Q: Which surface of elongation factor 1-beta from Halobacteria does this nanobody cover?
Target sequence: MAITDTDTEQTTTTVTAVLAVRIPDSAGDDLATDAECRLGRIEGVRAVTIDGLRDLEPRFTATLVTVAVTIESGAAVEDLREGLSDAVCVDTVDRLVANG
Starting nanobody: EVQLQASGGGLVQAGGSLRLSCAASGRTSIILLTAWFRQAPGKEREFVTAILSIGKVMSYTDSVKGRFTISRDNAKNTVYLEMNSLKPEDTAVYYCATAKELLFSLLYSTGLYDYWGQGTQVTVSS

Modelled complex:
């Protein structure tokens, strides 16, 4: 089907993943809120839910926060993986799985 | 293999204060989250408050906000609950518990927490 943009039946994929996100120690927000904000700016991400924390690793001026996330995206899974992996704030992308 | 020892409970008059301690030993490096729960007679164990290993407070149940303060001393692997302006309805056995992972939907659920202390009795007389 050659339906262009805005067709609601085809526009959102739900993806779960485990991401290591670098949060500056100077950030004033709680870690989940800061991570949600940073991840929400990534191209292809329509919404982010931080489902949980898996790890907290102090680094020099930042904390590496490993989060379990649910992402709503309009992009193909491979494109989303690439966008997440290329984001400056994201150190690692693990267990990225599309859920219908 | 985390061992938790809760202490500091006792009998206090309404309006009084107590400070509870939860000392952790064993593999304390795996602790991500420490919480206090309480269980009044005839009731289910309920969430009171929790703190992350980095010292950030996650939540306070509404009935204790402004009266209770959770804090952490990383050097001693000990979490504290300072309880002020105590009321008879605060009477309960207080338990500390730790989790190695946090699922936010389970923050208030006993099932999230891997290790539990033995509890310490707090009794507030009117």
């Amino acid at each position: 089907m050659a339906i262009t943009d805005t067709d609601t039946e085809q526009t959102t994929t739900t993806v779960t993943a485990v991401l290591a996100v670098r949060i500056p120690d100077s950030a004033g927000d709680d870690l989940a809120t800061d991570a949600e904000c940073r991840l929400g700016r990534i191209e292809g991400v329509r919404a982010v839910t931080i489902d949980g924390l898996r790890d907290l690793e102090p680094r020099f001026t930042a904390t590496l926060v490993t989060v379990a996330v649910t992402i709503e995206s309009g992009a193909a899974v491979e494109d989303l993986r690439e966008g997440l992996s290329d984001a400056v704030c994201v150190d690692t992308v693990d267990r990225l799985v599309a859920n219908g | 293999e985390v061992q938790l020892q809760a202490s500091g409970g006792g009998l206090v008059q309404a309006g009084g204060s107590l400070r509870l301690s939860c000392a952790a030993s064993g593999r304390t490096s795996i602790i991500l989250l420490t919480a206090w729960f309480r269980q009044a007679p005839g009731k289910e164990r309920e969430f009171v408050t929790a703190i992350l290993s980095i010292g950030k407070v996650m939540s306070y149940t509404d009935s204790v906000k402004g009266r209770f303060t959770i804090s952490r001393d990383n050097a001693k692997n000990t979490v504290y609950l300072e309880m002020n302006s105590l009321k008879p309805e605060d009477t309960a056995v207080y338990y500390c518990a730790t989790a190695k992972e946090l699922l936010f939907s389970l923050l208030y659920s006993t099932g999230l927490y891997d290790y539990w202390g033995q509890g310490t009795q707090v009794t507030v007389s009117s």

A: Mainly a stretch of strand from the target's Ile50 to Leu56, plus nearby Asp29, Leu31 and Ala32. In the binder's CDR3, Leu102 and Phe104 form backbone hydrogen bonds with that strand, and Glu101 makes a salt bridge to the target's Arg54. The binder's Leu32 in CDR1 and Leu52 and Ile54 in CDR2 add hydrophobic contacts. Numbering is sequential along each chain, without an antibody scheme. All structures and binding effects here are model predictions, untested by experiment.

Q: With that nanobody as the template, what do the binder mutations F104Y and S105D do?

A: They are expected to enhance affinity, and this mutant becomes the template. Like the phenylalanine, Tyr104 lies against the target's Ala32, Ile50, Gly52 and Leu53 and bonds to the Asp51 backbone, though it packs less on Asp51. Ser105 grazed that aspartate, while Asp105 makes no lasting contact. These differences don't explain the gain or show which mutation provides it.

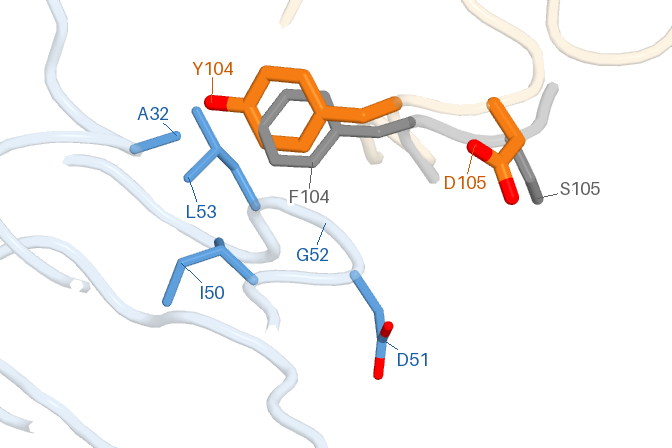
F104Y and S105D beside the target's Ala32 and Ile50 to Leu53, with old side chains gray, new ones orange and target residues blue. Dashes in these pictures mark polar contacts in a single prediction; only those that persist from model to model count as bonds in the text.

Q: What about T110V, further along CDR3?

A: Affinity is expected to stay about the same, so the template keeps Thr110. Neither residue has a lasting contact with the target, which may be why trading a hydroxyl for a methyl matters little.

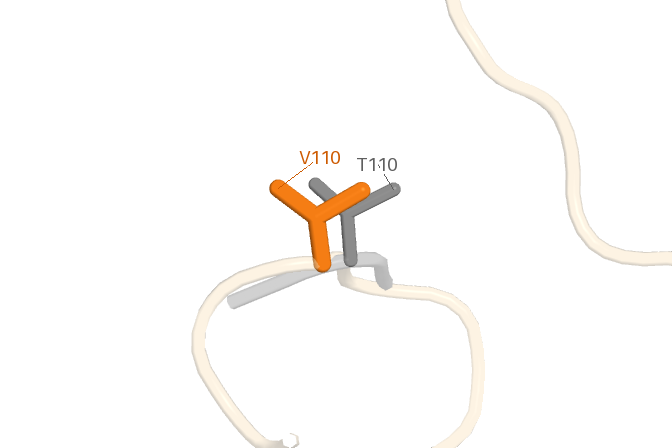
T110V, with no target residue near enough to draw.

Q: And L102M with L103N?

A: This pair is expected to reduce affinity sharply and is dropped. In the template, Leu102 rests on the target's Leu53 and bonds to its backbone, while Leu103 only brushes Asp51 and Gly52. The mutant has no reliable placement on the target, so its contacts can't be compared.

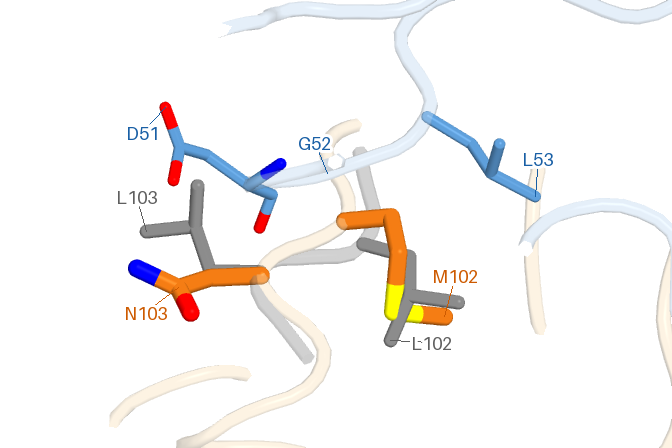
L102M and L103N overlaid on the template's pose, near the target's Asp51, Gly52 and Leu53.

Q: What does L103N do alone?

A: It too is expected to reduce affinity greatly, leaving the binding mode uncertain and the template unchanged. Leu103's faint contacts don't account for that. It does sit between the residues that bond to the target's strand, so it may influence the loop's shape.

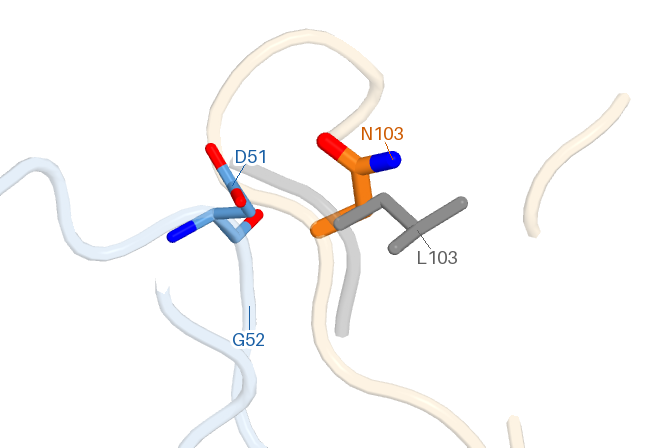
L103N overlaid on the template's pose, beside the target's Asp51 and Gly52.

Q: How do K100T, L103M and Y104W fare together?

A: A large reduction in affinity is expected, and none is kept. The binder's Lys100 and Leu103 were marginal contacts, whereas Tyr104 fitted closely between the target's Ala32 and the strand. Tryptophan might be too bulky there, but the mutant's pose is unreliable and the mutations can't be separated.

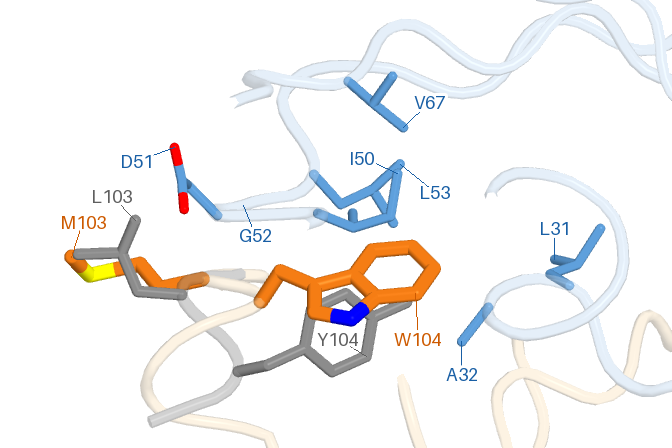
Y104W and L103M near the target's Leu31, Ala32, Ile50 to Leu53 and Val67.

Q: What happens in the other loops with L32G, L52I and S53P?

A: They are expected to reduce affinity severely, so the template stays. The binder's Leu32 covered the target's Leu53, Asp55 and Leu56, its Leu52 met the same leucines, and its Ser53 skimmed Leu56. No dependable complex emerges. Glycine removes a hydrophobic side chain, isoleucine shifts a branch and proline constrains the backbone, and any of these could contribute.

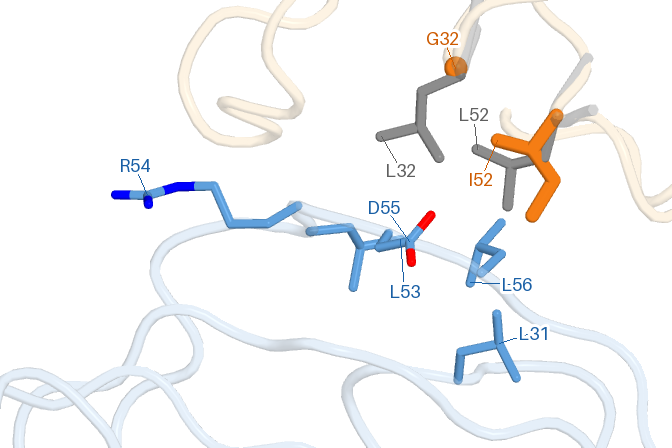
L52I and L32G overlaid on the template's pose, near the target's Leu31 and Leu53 to Leu56.

Q: And L32K by itself?

A: Affinity is expected to fall steeply, with no trustworthy pose, and the binder keeps Leu32. Although lysine could in principle pair with the target's Asp55, it brings a charge up against the target's Leu53 and Leu56. The position seems to prefer a hydrophobic side chain.

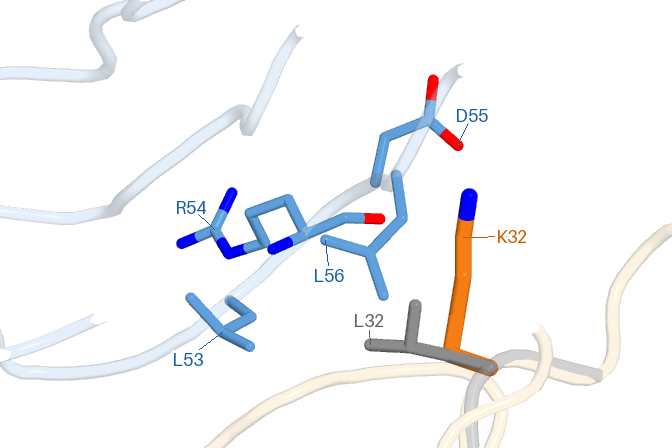
L32K overlaid on the template's pose, facing the target's Leu53 to Leu56.

Q: What follows from I54V, E101Y and Y104F?

A: The combination is expected to reduce affinity and is set aside. The binder's Val54 still reaches the target's Leu56, and Phe104 occupies much the same site as the tyrosine. Tyr101 leans on the target's Arg54 but can't form glutamate's salt bridge. That loss is a plausible cause, though it isn't isolated.

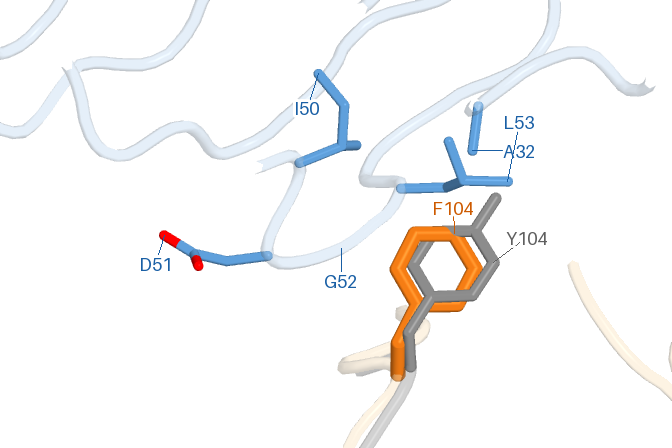
Y104F against the target's Ala32 and Ile50 to Leu53.

Q: What about L33I, L103N and Y108G?

A: Together they are expected to enhance affinity, giving a new template. Where Leu103 brushed Asp51 and Gly52, Asn103 hydrogen-bonds to the target's Arg54. The binder's Leu102 backbone also gains a bond to that arginine, and Tyr104 settles against Asp51. Binder positions 33 and 108 have no lasting target contact before or after. Since L103N alone was unfavorable, one or both of its companions may let the loop adopt a shape that suits asparagine.

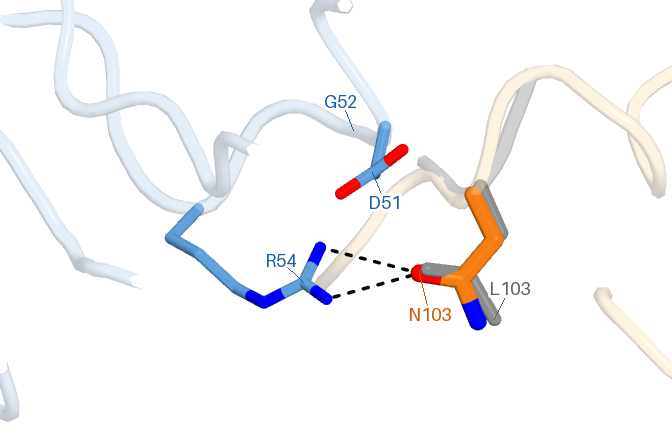
L103N with the target's Asp51, Gly52 and Arg54.

Q: How does I54V do alone on this template?

A: It is expected to reduce affinity greatly, so the binder retains Ile54. That side chain lies on the target's Leu56, and valine is a carbon shorter. The pose becomes uncertain, yet Val54 kept this contact in the earlier triple mutant, so shorter reach is at best a partial explanation.

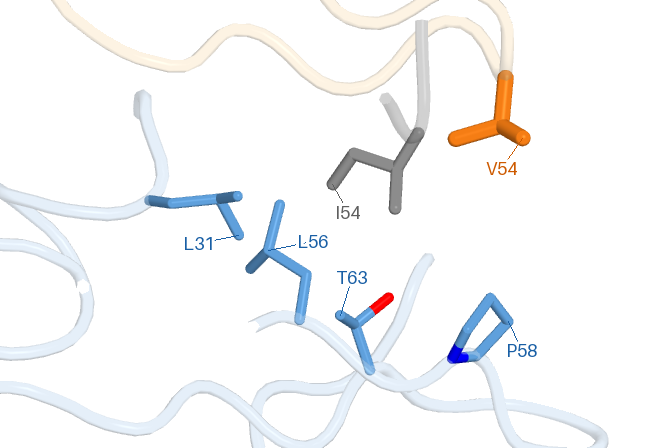
I54V near the target's Leu31, Leu56, Pro58 and Thr63.

Q: And E101D, N103R and Y104L in CDR3?

A: The expected result is a large reduction in affinity, with no reliable complex, and all are discarded. Aspartate shortens the acid that paired with the target's Arg54, arginine puts a like charge where Asn103 bonded to it, and leucine removes the ring beside the target's Ala32 and Ile50. Each could hurt, but their shares are unknown.

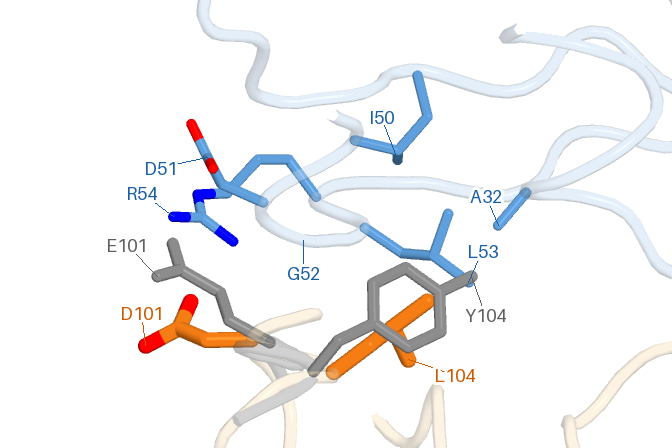
Y104L and E101D overlaid on the template's pose, near the target's Ala32 and Ile50 to Arg54.

Q: What does L102Y do?

A: Tyrosine here is expected to reduce affinity sharply and isn't adopted. Leu102 sat on the target's Leu53 while its backbone bonded to Leu53 and Arg54. The mutant can't be placed with confidence, perhaps because a broad, rigid ring keeps the backbone from approaching the strand.

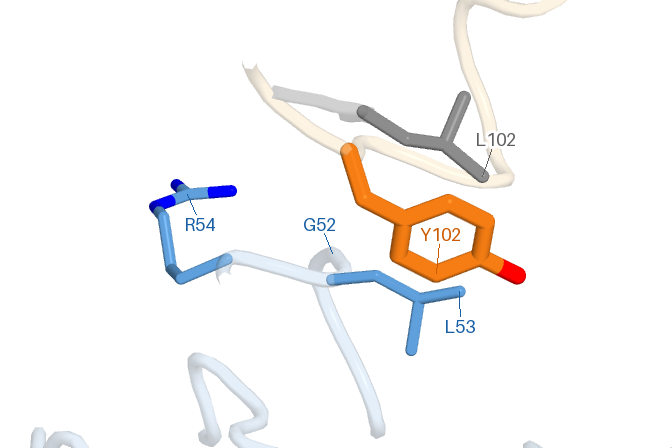
L102Y overlaid on the template's pose, beside the target's Gly52, Leu53 and Arg54.

Q: How about S53D, I54S and N103D?

A: Affinity is expected to drop greatly, and the template stands. The binder's Ser53 and Ile54 faced the target's Leu56, which would plausibly be a poor neighbor for an acid and a small polar residue. Asp103 might still pair with the target's Arg54, as asparagine did, but the pose is too uncertain to tell.

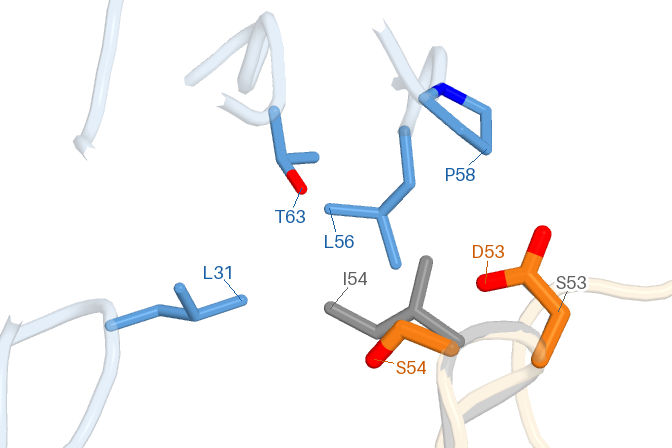
I54S and S53D overlaid on the template's pose, near the target's Leu31, Leu56, Pro58 and Thr63.

Q: And L102M on its own?

A: It is expected to enhance affinity and joins the template. Met102 preserves leucine's contact with the target's Leu53 and its backbone bonds to Leu53 and Arg54. The binder's Leu32 now also touches Arg54, while Tyr104 eases off Asp51. A flexible, unbranched chain may fit here better than leucine or tyrosine. The earlier loss with L102M came alongside L103N, which was itself unfavorable in that template.

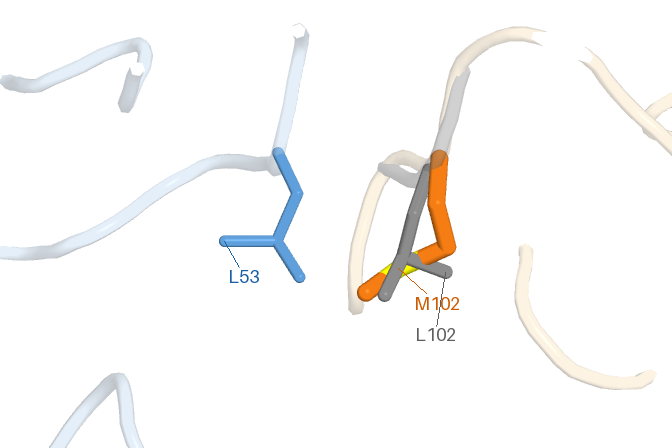
L102M against the target's Leu53.

Q: What do S53V and K56R do in CDR2?

A: They are expected to reduce affinity, so neither is carried forward. The binder's Val53 makes fuller contact with the target's Leu56 than serine did, and its Arg56 lies on the target's Leu31 as lysine did. The contacts offer no reason for the decline.

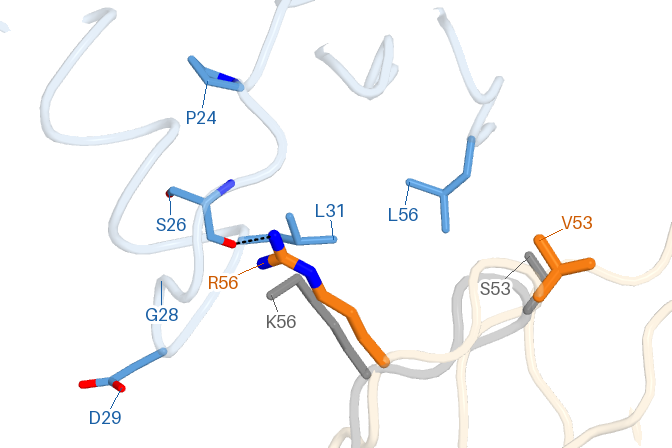
K56R and S53V near the target's Asp29, Leu31 and Leu56.

Q: What about M58I with K100D?

A: A steep reduction in affinity is expected, and the template is unchanged. The binder's Met58 had no lasting contact, but Ile58 touches the target's Leu53 and forms a backbone bond with its Ala32. Meanwhile, position 100 loses its faint contact with Arg54, and Tyr104 leaves Ile50. This suggests that the binder shifts into a less favorable pose despite the new contacts.

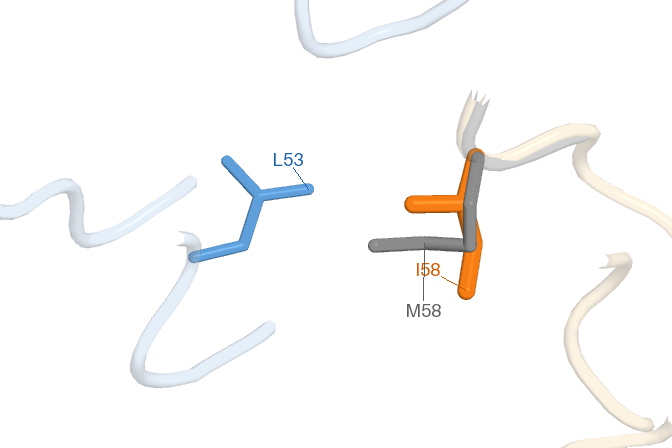
M58I near the target's Leu53, with the template overlaid on the mutant's pose.

Q: And K100D alone?

A: Affinity is expected to be essentially unchanged, so Lys100 stays. Aspartate, like lysine, only grazes the target's Arg54, and the binder's Leu32 loses its contact with that arginine. The previous loss therefore probably comes from M58I, alone or in combination.

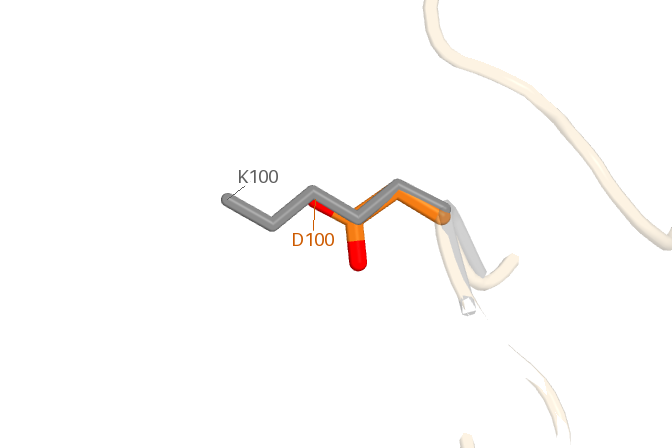
K100D, with no target residue close enough to show.

Q: Which design comes out best overall?

A: The template carrying L33I, L102M, L103N, F104Y, S105D and Y108G. These mutations are expected to enhance affinity greatly over the start, although the predicted interface is only moderately confident.
Final nanobody: EVQLQASGGGLVQAGGSLRLSCAASGRTSIILITAWFRQAPGKEREFVTAILSIGKVMSYTDSVKGRFTISRDNAKNTVYLEMNSLKPEDTAVYYCATAKEMNYDLLGSTGLYDYWGQGTQVTVSS

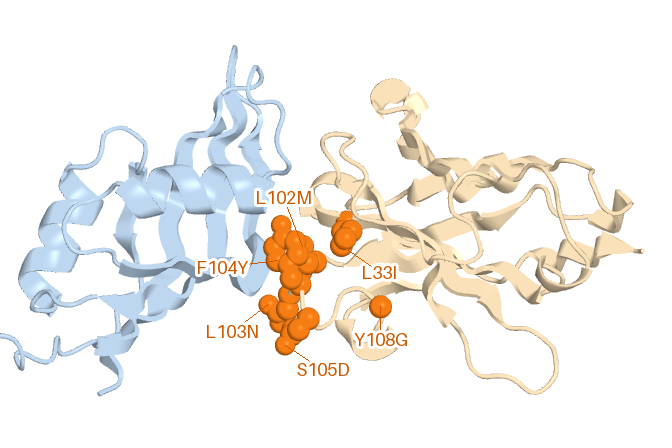
The final complex, with the target pale blue, the binder pale orange and side chains that differ from the start as orange spheres.

Q: What does this target want from a binder?

A: The predictions favor a CDR3 that runs along the exposed strand, with backbone bonds from binder positions 102 and 104 to the target's Leu53 and Asp51. Position 102 does best with flexible, hydrophobic methionine, and 104 with tyrosine or phenylalanine beside the target's Ala32 and Ile50. The target's Arg54 is served by Glu101 and Asn103, with the asparagine favored only in designs that also carry L33I and Y108G. The binder's Leu32, Leu52 and Ile54 supply hydrophobic cover for the target's Leu53 and Leu56.

The predictions disfavor lysine at binder position 32, tyrosine at 102 and valine at 54, and probably isoleucine at 58. Replacing Glu101 or putting tryptophan or leucine at 104 also looks risky, though that evidence comes only from combined mutations.